# Antibody Fv variants against a VapB-type antitoxin

Target, a VapB-type antitoxin from Sulfolobaceae (residues unprefixed): MVKIKIVREWYEILRRIAQNRKISISEIIIEIMTKEEECLNLPFVSSTSFKEINVSINNKYSKAEIEDKIRYFLFCR

Starting Fv (heavy chain H: and light chain L:, each numbered sequentially): VH: QVQLQQWGAGLLKPSETLSLTCAVYGGSISVGLWSWIRQPPGKGLEWIGEINGGGLALYNPSLKSRVTMSVDTSKNQFSLKVSSVTAADTAVYFCARSDRRTRGMAVWGKGTTVTVSS VL: QSVLTQPPSASGTPGQRVSISCSGSSSNIGSSAVWWYQQLPGTAPKLLIFFDKKRPSGVPDRFSGSKSGTSASLAISGLRSEDEADYYCAASDRYTDAMVFGTGTKVTVL

All structures and effects described here were computed predictions, not measurements.

## L:F51N

The CDR-L2 mutation L:F51N scored far below the starting sequence. L:F51 had rested against E65, D68 and K69 on a target helix, whereas the variant could not be placed reliably. A small polar amide probably could not cover the same surface.

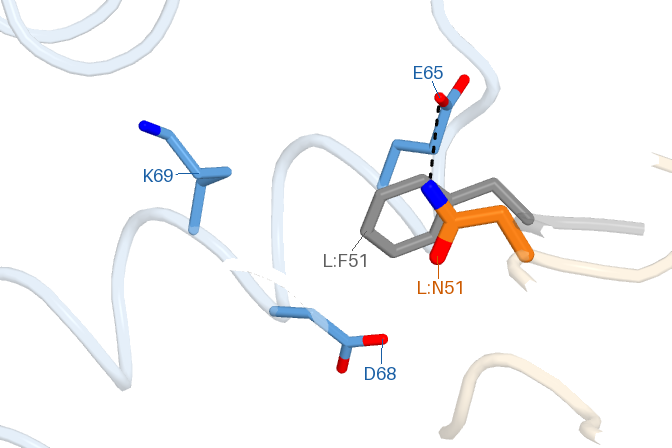
L:F51N beside E65, D68 and K69, with the old side chain in gray, the new one in orange and target residues in blue. Each close-up shows one of several predicted models, with close polar atoms joined by dashes; only those that persist from model to model count as bonds in the text.

## L:F51L

L:F51L was predicted to weaken binding greatly. Leucine kept the position hydrophobic, yet no dependable binding mode emerged. This suggested that packing along E65, D68 and K69 relied on a flat aromatic ring.

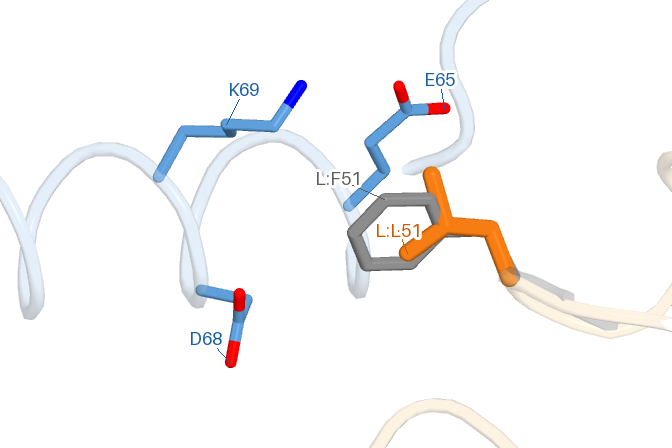
L:F51L overlaid on the parent pose, with E65, D68 and K69.

## H:R101W

With H:R101W in CDR-H3, predicted affinity fell sharply. The arginine had only grazed K69, and the variant's position was uncertain. So light a contact did not explain the loss, though a bulky, rigid indole may have been hard to accommodate.

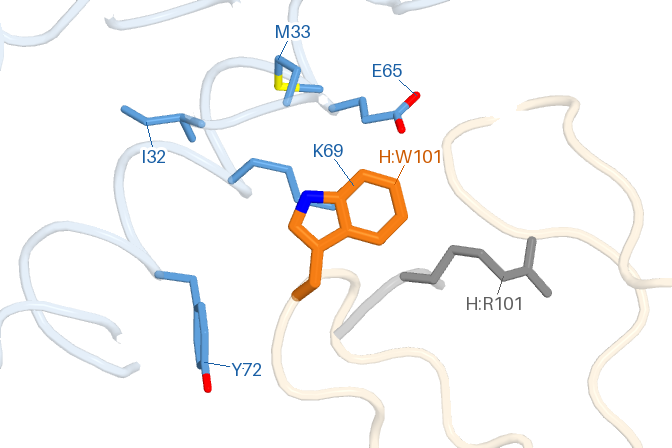
H:R101W overlaid on the parent pose, with I32, M33, E65, K69 and Y72.

## L:A33V

L:A33V in CDR-L1 gave a poorer predicted binder. Alanine had just reached A64, and the valine variant lacked a well-defined complex. There may have been too little room for a branched side chain.

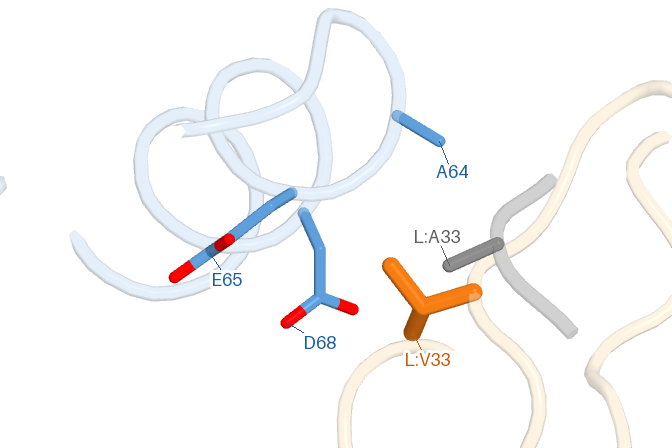
L:A33V with A64, E65 and D68.

## L:S32R

The CDR-L1 variant L:S32R scored far above the starting sequence and became the parent sequence. Serine and arginine both merely brushed A64, but the Fv shifted on the target. H:G32 gained a backbone-to-backbone hydrogen bond with C76, H:E50 a salt bridge with R71, and H:N52 a hydrogen bond to the F75 backbone. R77 lost its backbone hydrogen bond with H:R103 and its salt bridge with L:D97. The benefit seemed to come from this rearrangement, since the arginine's own contact did not account for it.

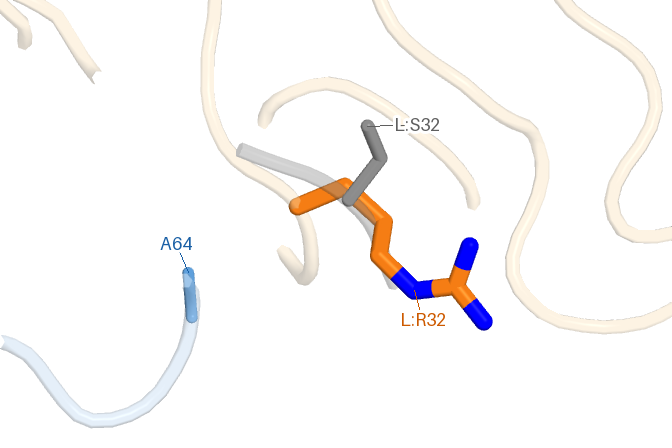
L:S32R beside A64.

## H:N52D

The predicted effect of H:N52D in CDR-H2 was strongly negative. Asparagine had hydrogen-bonded to N41 and the F75 backbone while leaning on R77; with aspartate, the placement became unreliable. The two side chains are similar in shape, but a carboxylate cannot donate hydrogen bonds, so the lost donor or the added charge was a likely cause.

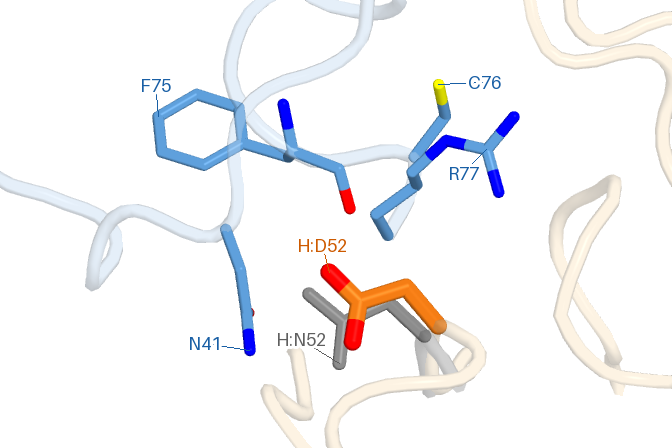
H:N52D overlaid on the parent pose, with N41, F75, C76 and R77.

## H:G53E

H:G53E, also in CDR-H2, made a much poorer predicted binder. Glycine had lain at the edge of R77. Glutamate could in principle have paired with that arginine, but no convincing complex formed. Its negative charge may have been unwelcome in this loop.

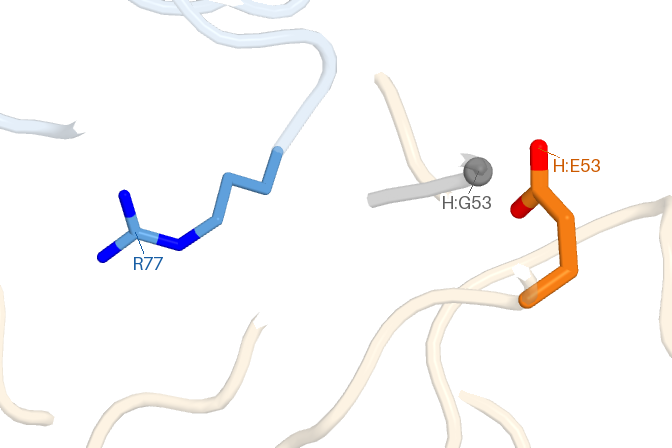
H:G53E beside R77.

## H:L33D and H:R103T

Together, H:L33D in CDR-H1 and H:R103T in CDR-H3 scored far below the parent sequence. H:L33 had packed against Y72 and C76. H:R103 had lain along D68, K69 and Y72 and formed a salt bridge with D68, despite the nearby positive charge of R71. The variant had no trustworthy pose. Two shorter polar residues probably stripped packing from Y72, although neither could be blamed alone.

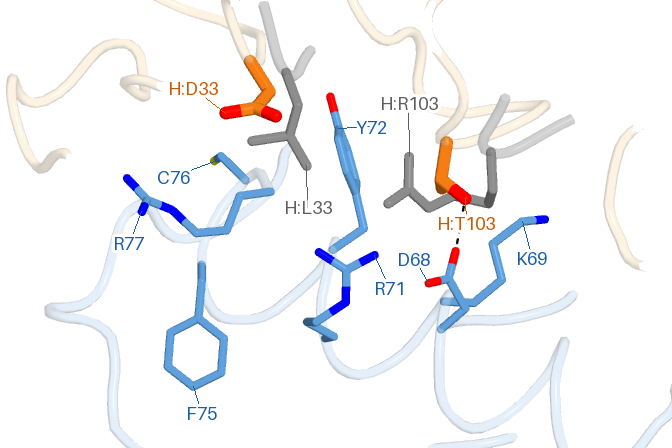
H:L33D and H:R103T with D68, K69, R71, Y72, F75, C76 and R77.

## L:F51N in the L:S32R background

When L:F51N was repeated on the current parent sequence, predicted affinity fell steeply. The phenyl ring had still covered E65, D68 and K69 after the shift, and without it the docking was again uncertain. L:S32R apparently had not made this packing dispensable.

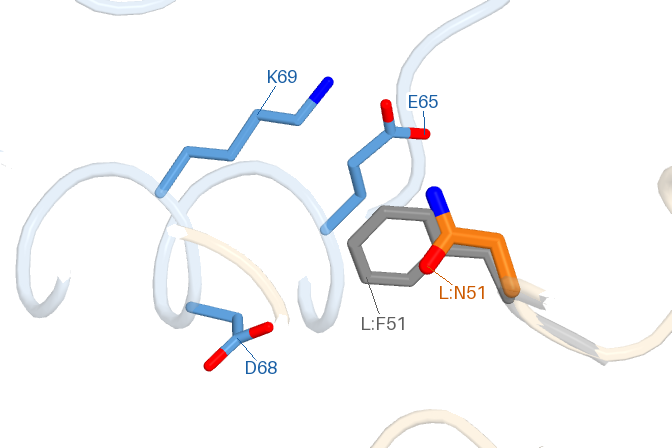
L:F51N overlaid on the parent pose, with E65, D68 and K69.

## H:R100K

H:R100K in CDR-H3 scored about level with the parent sequence and was not kept. Arginine had donated hydrogen bonds to the backbone of I32 and M33; lysine reached that of I32 and K35, and both lay against Y72. Elsewhere, H:N52 gained packing with C76 while H:L56 lost it with N41. Either long, positive side chain seemed able to fill this role.

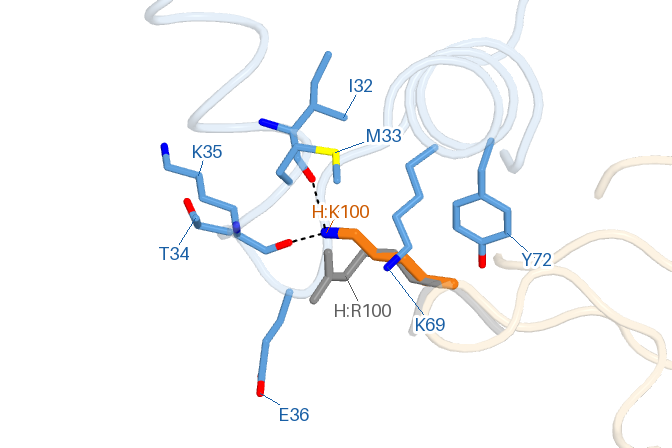
H:R100K with I32 through E36, K69 and Y72.

## H:D99E

The CDR-H3 mutation H:D99E was predicted to weaken binding severely. Aspartate had made only marginal contact with Y72, and the variant could not be positioned with confidence. Target contacts offered no explanation; the extra methylene may have disturbed the loop's shape.

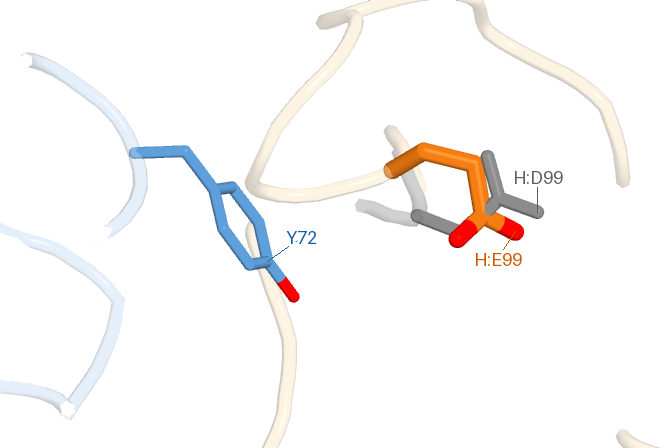
H:D99E overlaid on the parent pose, with Y72.

## H:G32N and L:F51K

Combining H:G32N in CDR-H1 with L:F51K had a large negative predicted effect. The parent's backbone bond from H:G32 to C76 and its ring packing on E65, D68 and K69 gave way to an ill-defined complex. Lysine's charge might have suited E65 and D68, but losing the ring fitted the earlier L:F51 results. The contribution of H:G32N was not isolated.

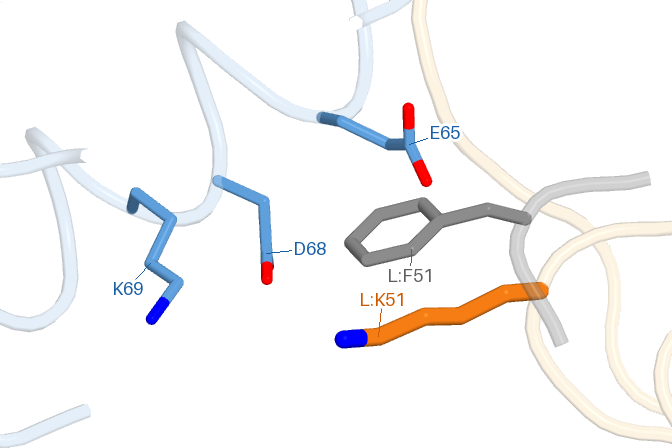
L:F51K with E65, D68 and K69.

## H:V31R

Predicted affinity rose with H:V31R in CDR-H1, and this variant became the parent sequence. Valine had skimmed Y72, C76 and R77, whereas the longer arginine formed a salt bridge with E38, a plausible source of the gain.

The Fv also moved, restoring the bonds of H:R103 and L:D97 to R77 and bringing L:R32 near the like-charged R71. The links from H:G32 to C76, H:E50 to R71 and H:N52 to F75 were lost, so they appeared replaceable.

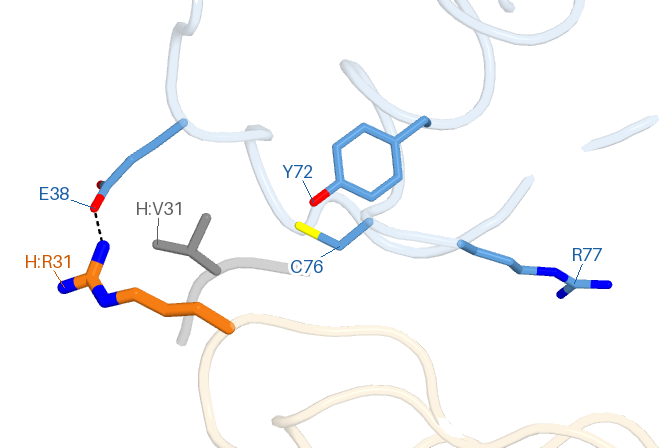
H:V31R with E38, Y72, C76 and R77.

## H:L33E and L:F51H

The variant carrying H:L33E and L:F51H was a far poorer predicted binder. H:L33 had lightly touched C76 and R77, and glutamate did likewise while also grazing Y72. L:H51 stayed against E65 and D68 and hydrogen-bonded to D68, but no longer covered K69, which also lost its bond to the H:R101 backbone.

New contacts did not compensate: a salt bridge from L:R32 to E67, L:W35 packing on D68, and a bond from the L:R94 backbone to S46. Reduced contact with K69 or a charge in place of leucine could have been responsible.

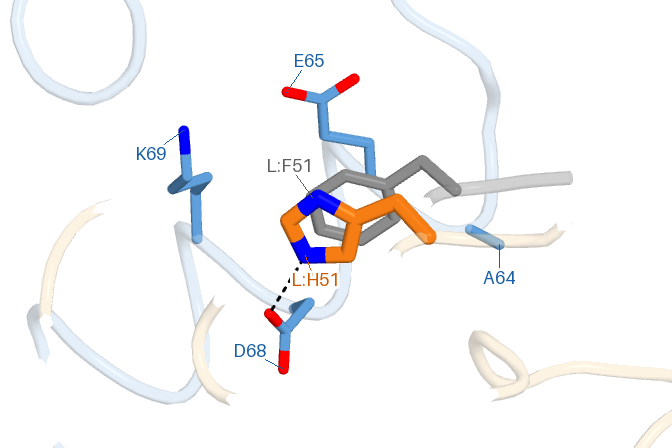
L:F51H with A64, E65, D68 and K69.

## H:R103N

H:R103N scored below the parent sequence. Asparagine kept the packing on Y72 and bonded to the D68 backbone, but gave up the D68 salt bridge, the packing on D68 and K69, and the bond to the R77 backbone. As the pose shifted, the H:R100 backbone gained a bond to K69 and H:R31 lost its pairing with E38. Arginine's reach and charge apparently outweighed any repulsion from R71.

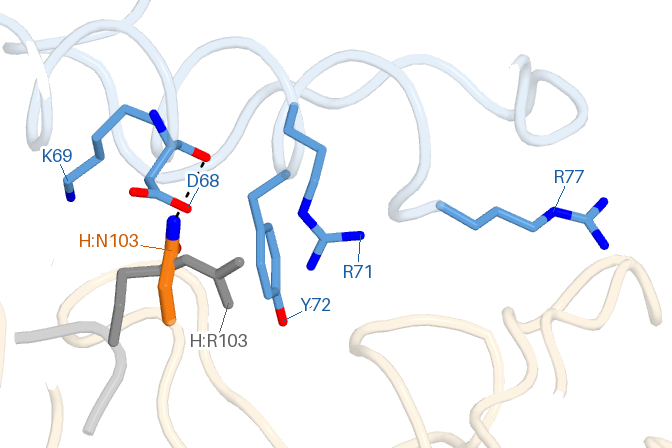
H:R103N with D68, K69, R71, Y72 and R77.

## H:R103W

With H:R103W, predicted affinity fell a long way, and no reliable arrangement was found. Tryptophan offered a broad packing surface but could not reproduce arginine's salt bridge to D68 and probably lacked the flexibility to reach R77.

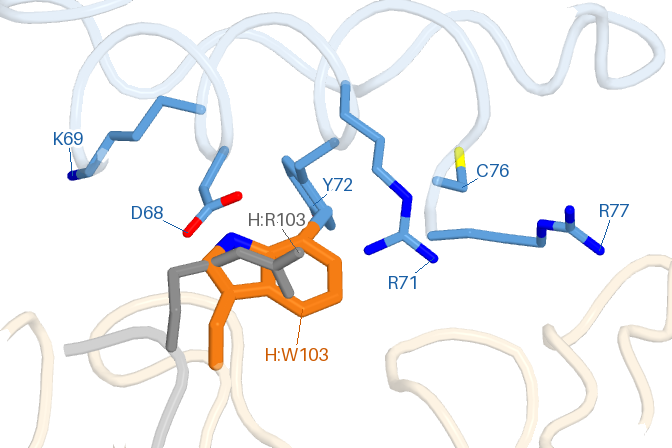
H:R103W with D68, K69, R71, Y72, C76 and R77.

## H:G53H and L:F51Y

H:G53H together with L:F51Y was predicted to strengthen binding, and both were kept. Neither H:G53 nor H:H53 held a steady target contact. L:Y51 preserved the packing on E65, D68 and K69 and added a hydrogen bond to D68, while H:R103 stopped packing on that residue. The tyrosine hydroxyl offered a visible explanation, but the credit could not be divided between the two mutations.

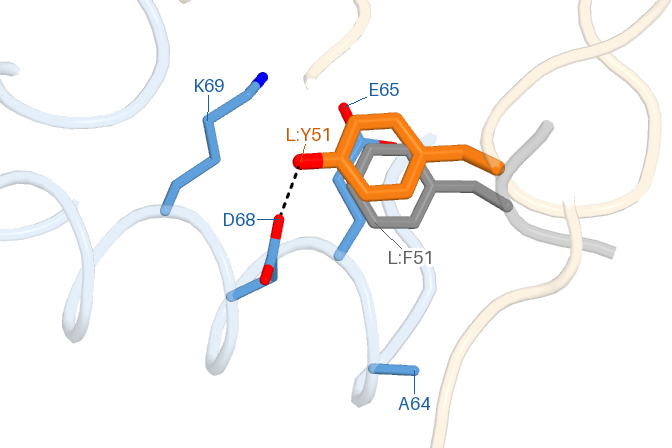
L:F51Y with A64, E65, D68 and K69.

## The resulting sequence

The best variant carried H:V31R, H:G53H, L:S32R and L:F51Y. It scored far above the starting sequence and had a confidently predicted interface.

Final Fv: VH: QVQLQQWGAGLLKPSETLSLTCAVYGGSISRGLWSWIRQPPGKGLEWIGEINHGGLALYNPSLKSRVTMSVDTSKNQFSLKVSSVTAADTAVYFCARSDRRTRGMAVWGKGTTVTVSS VL: QSVLTQPPSASGTPGQRVSISCSGSSSNIGSRAVWWYQQLPGTAPKLLIFYDKKRPSGVPDRFSGSKSGTSASLAISGLRSEDEADYYCAASDRYTDAMVFGTGTKVTVL

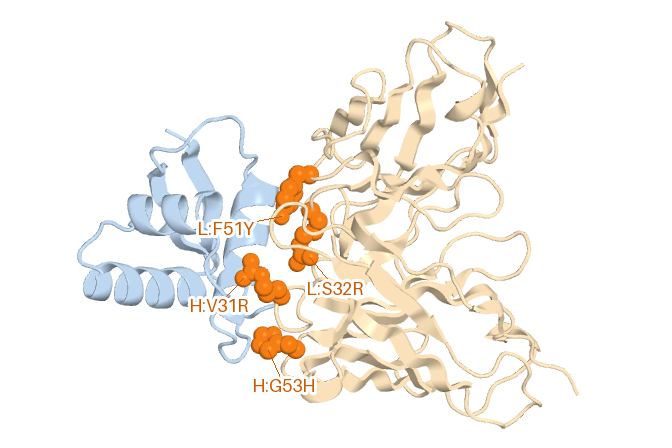
The final complex, with the target in pale blue, the Fv in pale orange and the side chains that differ from the start as orange spheres.

## What this target wants from a binder

The predictions favored a six-membered aromatic ring at L:51, laid across E65, D68 and K69. Positive side chains complemented this helix, with L:K54 pairing with E65 and H:R103 with D68. Y72 was packed by H:L33, H:R100 and H:R103. At H:100, either arginine or lysine could bond to the target backbone around I32.

In the target's loops, the favored partners were a neutral amide at H:52 for N41 and the C76 backbone, and the acidic L:D97 for R77. Arginine was preferred at H:31 and L:32, each time with a shift in pose.

The predictions disfavored removing the ring at L:51, putting acids at H:52 or H:53, replacing H:R103, and enlarging L:A33 to valine, H:D99 to glutamate or H:R101 to tryptophan. Acids at H:33 and asparagine at H:32 appeared only in poorly scoring double mutants, so the case against them was less certain.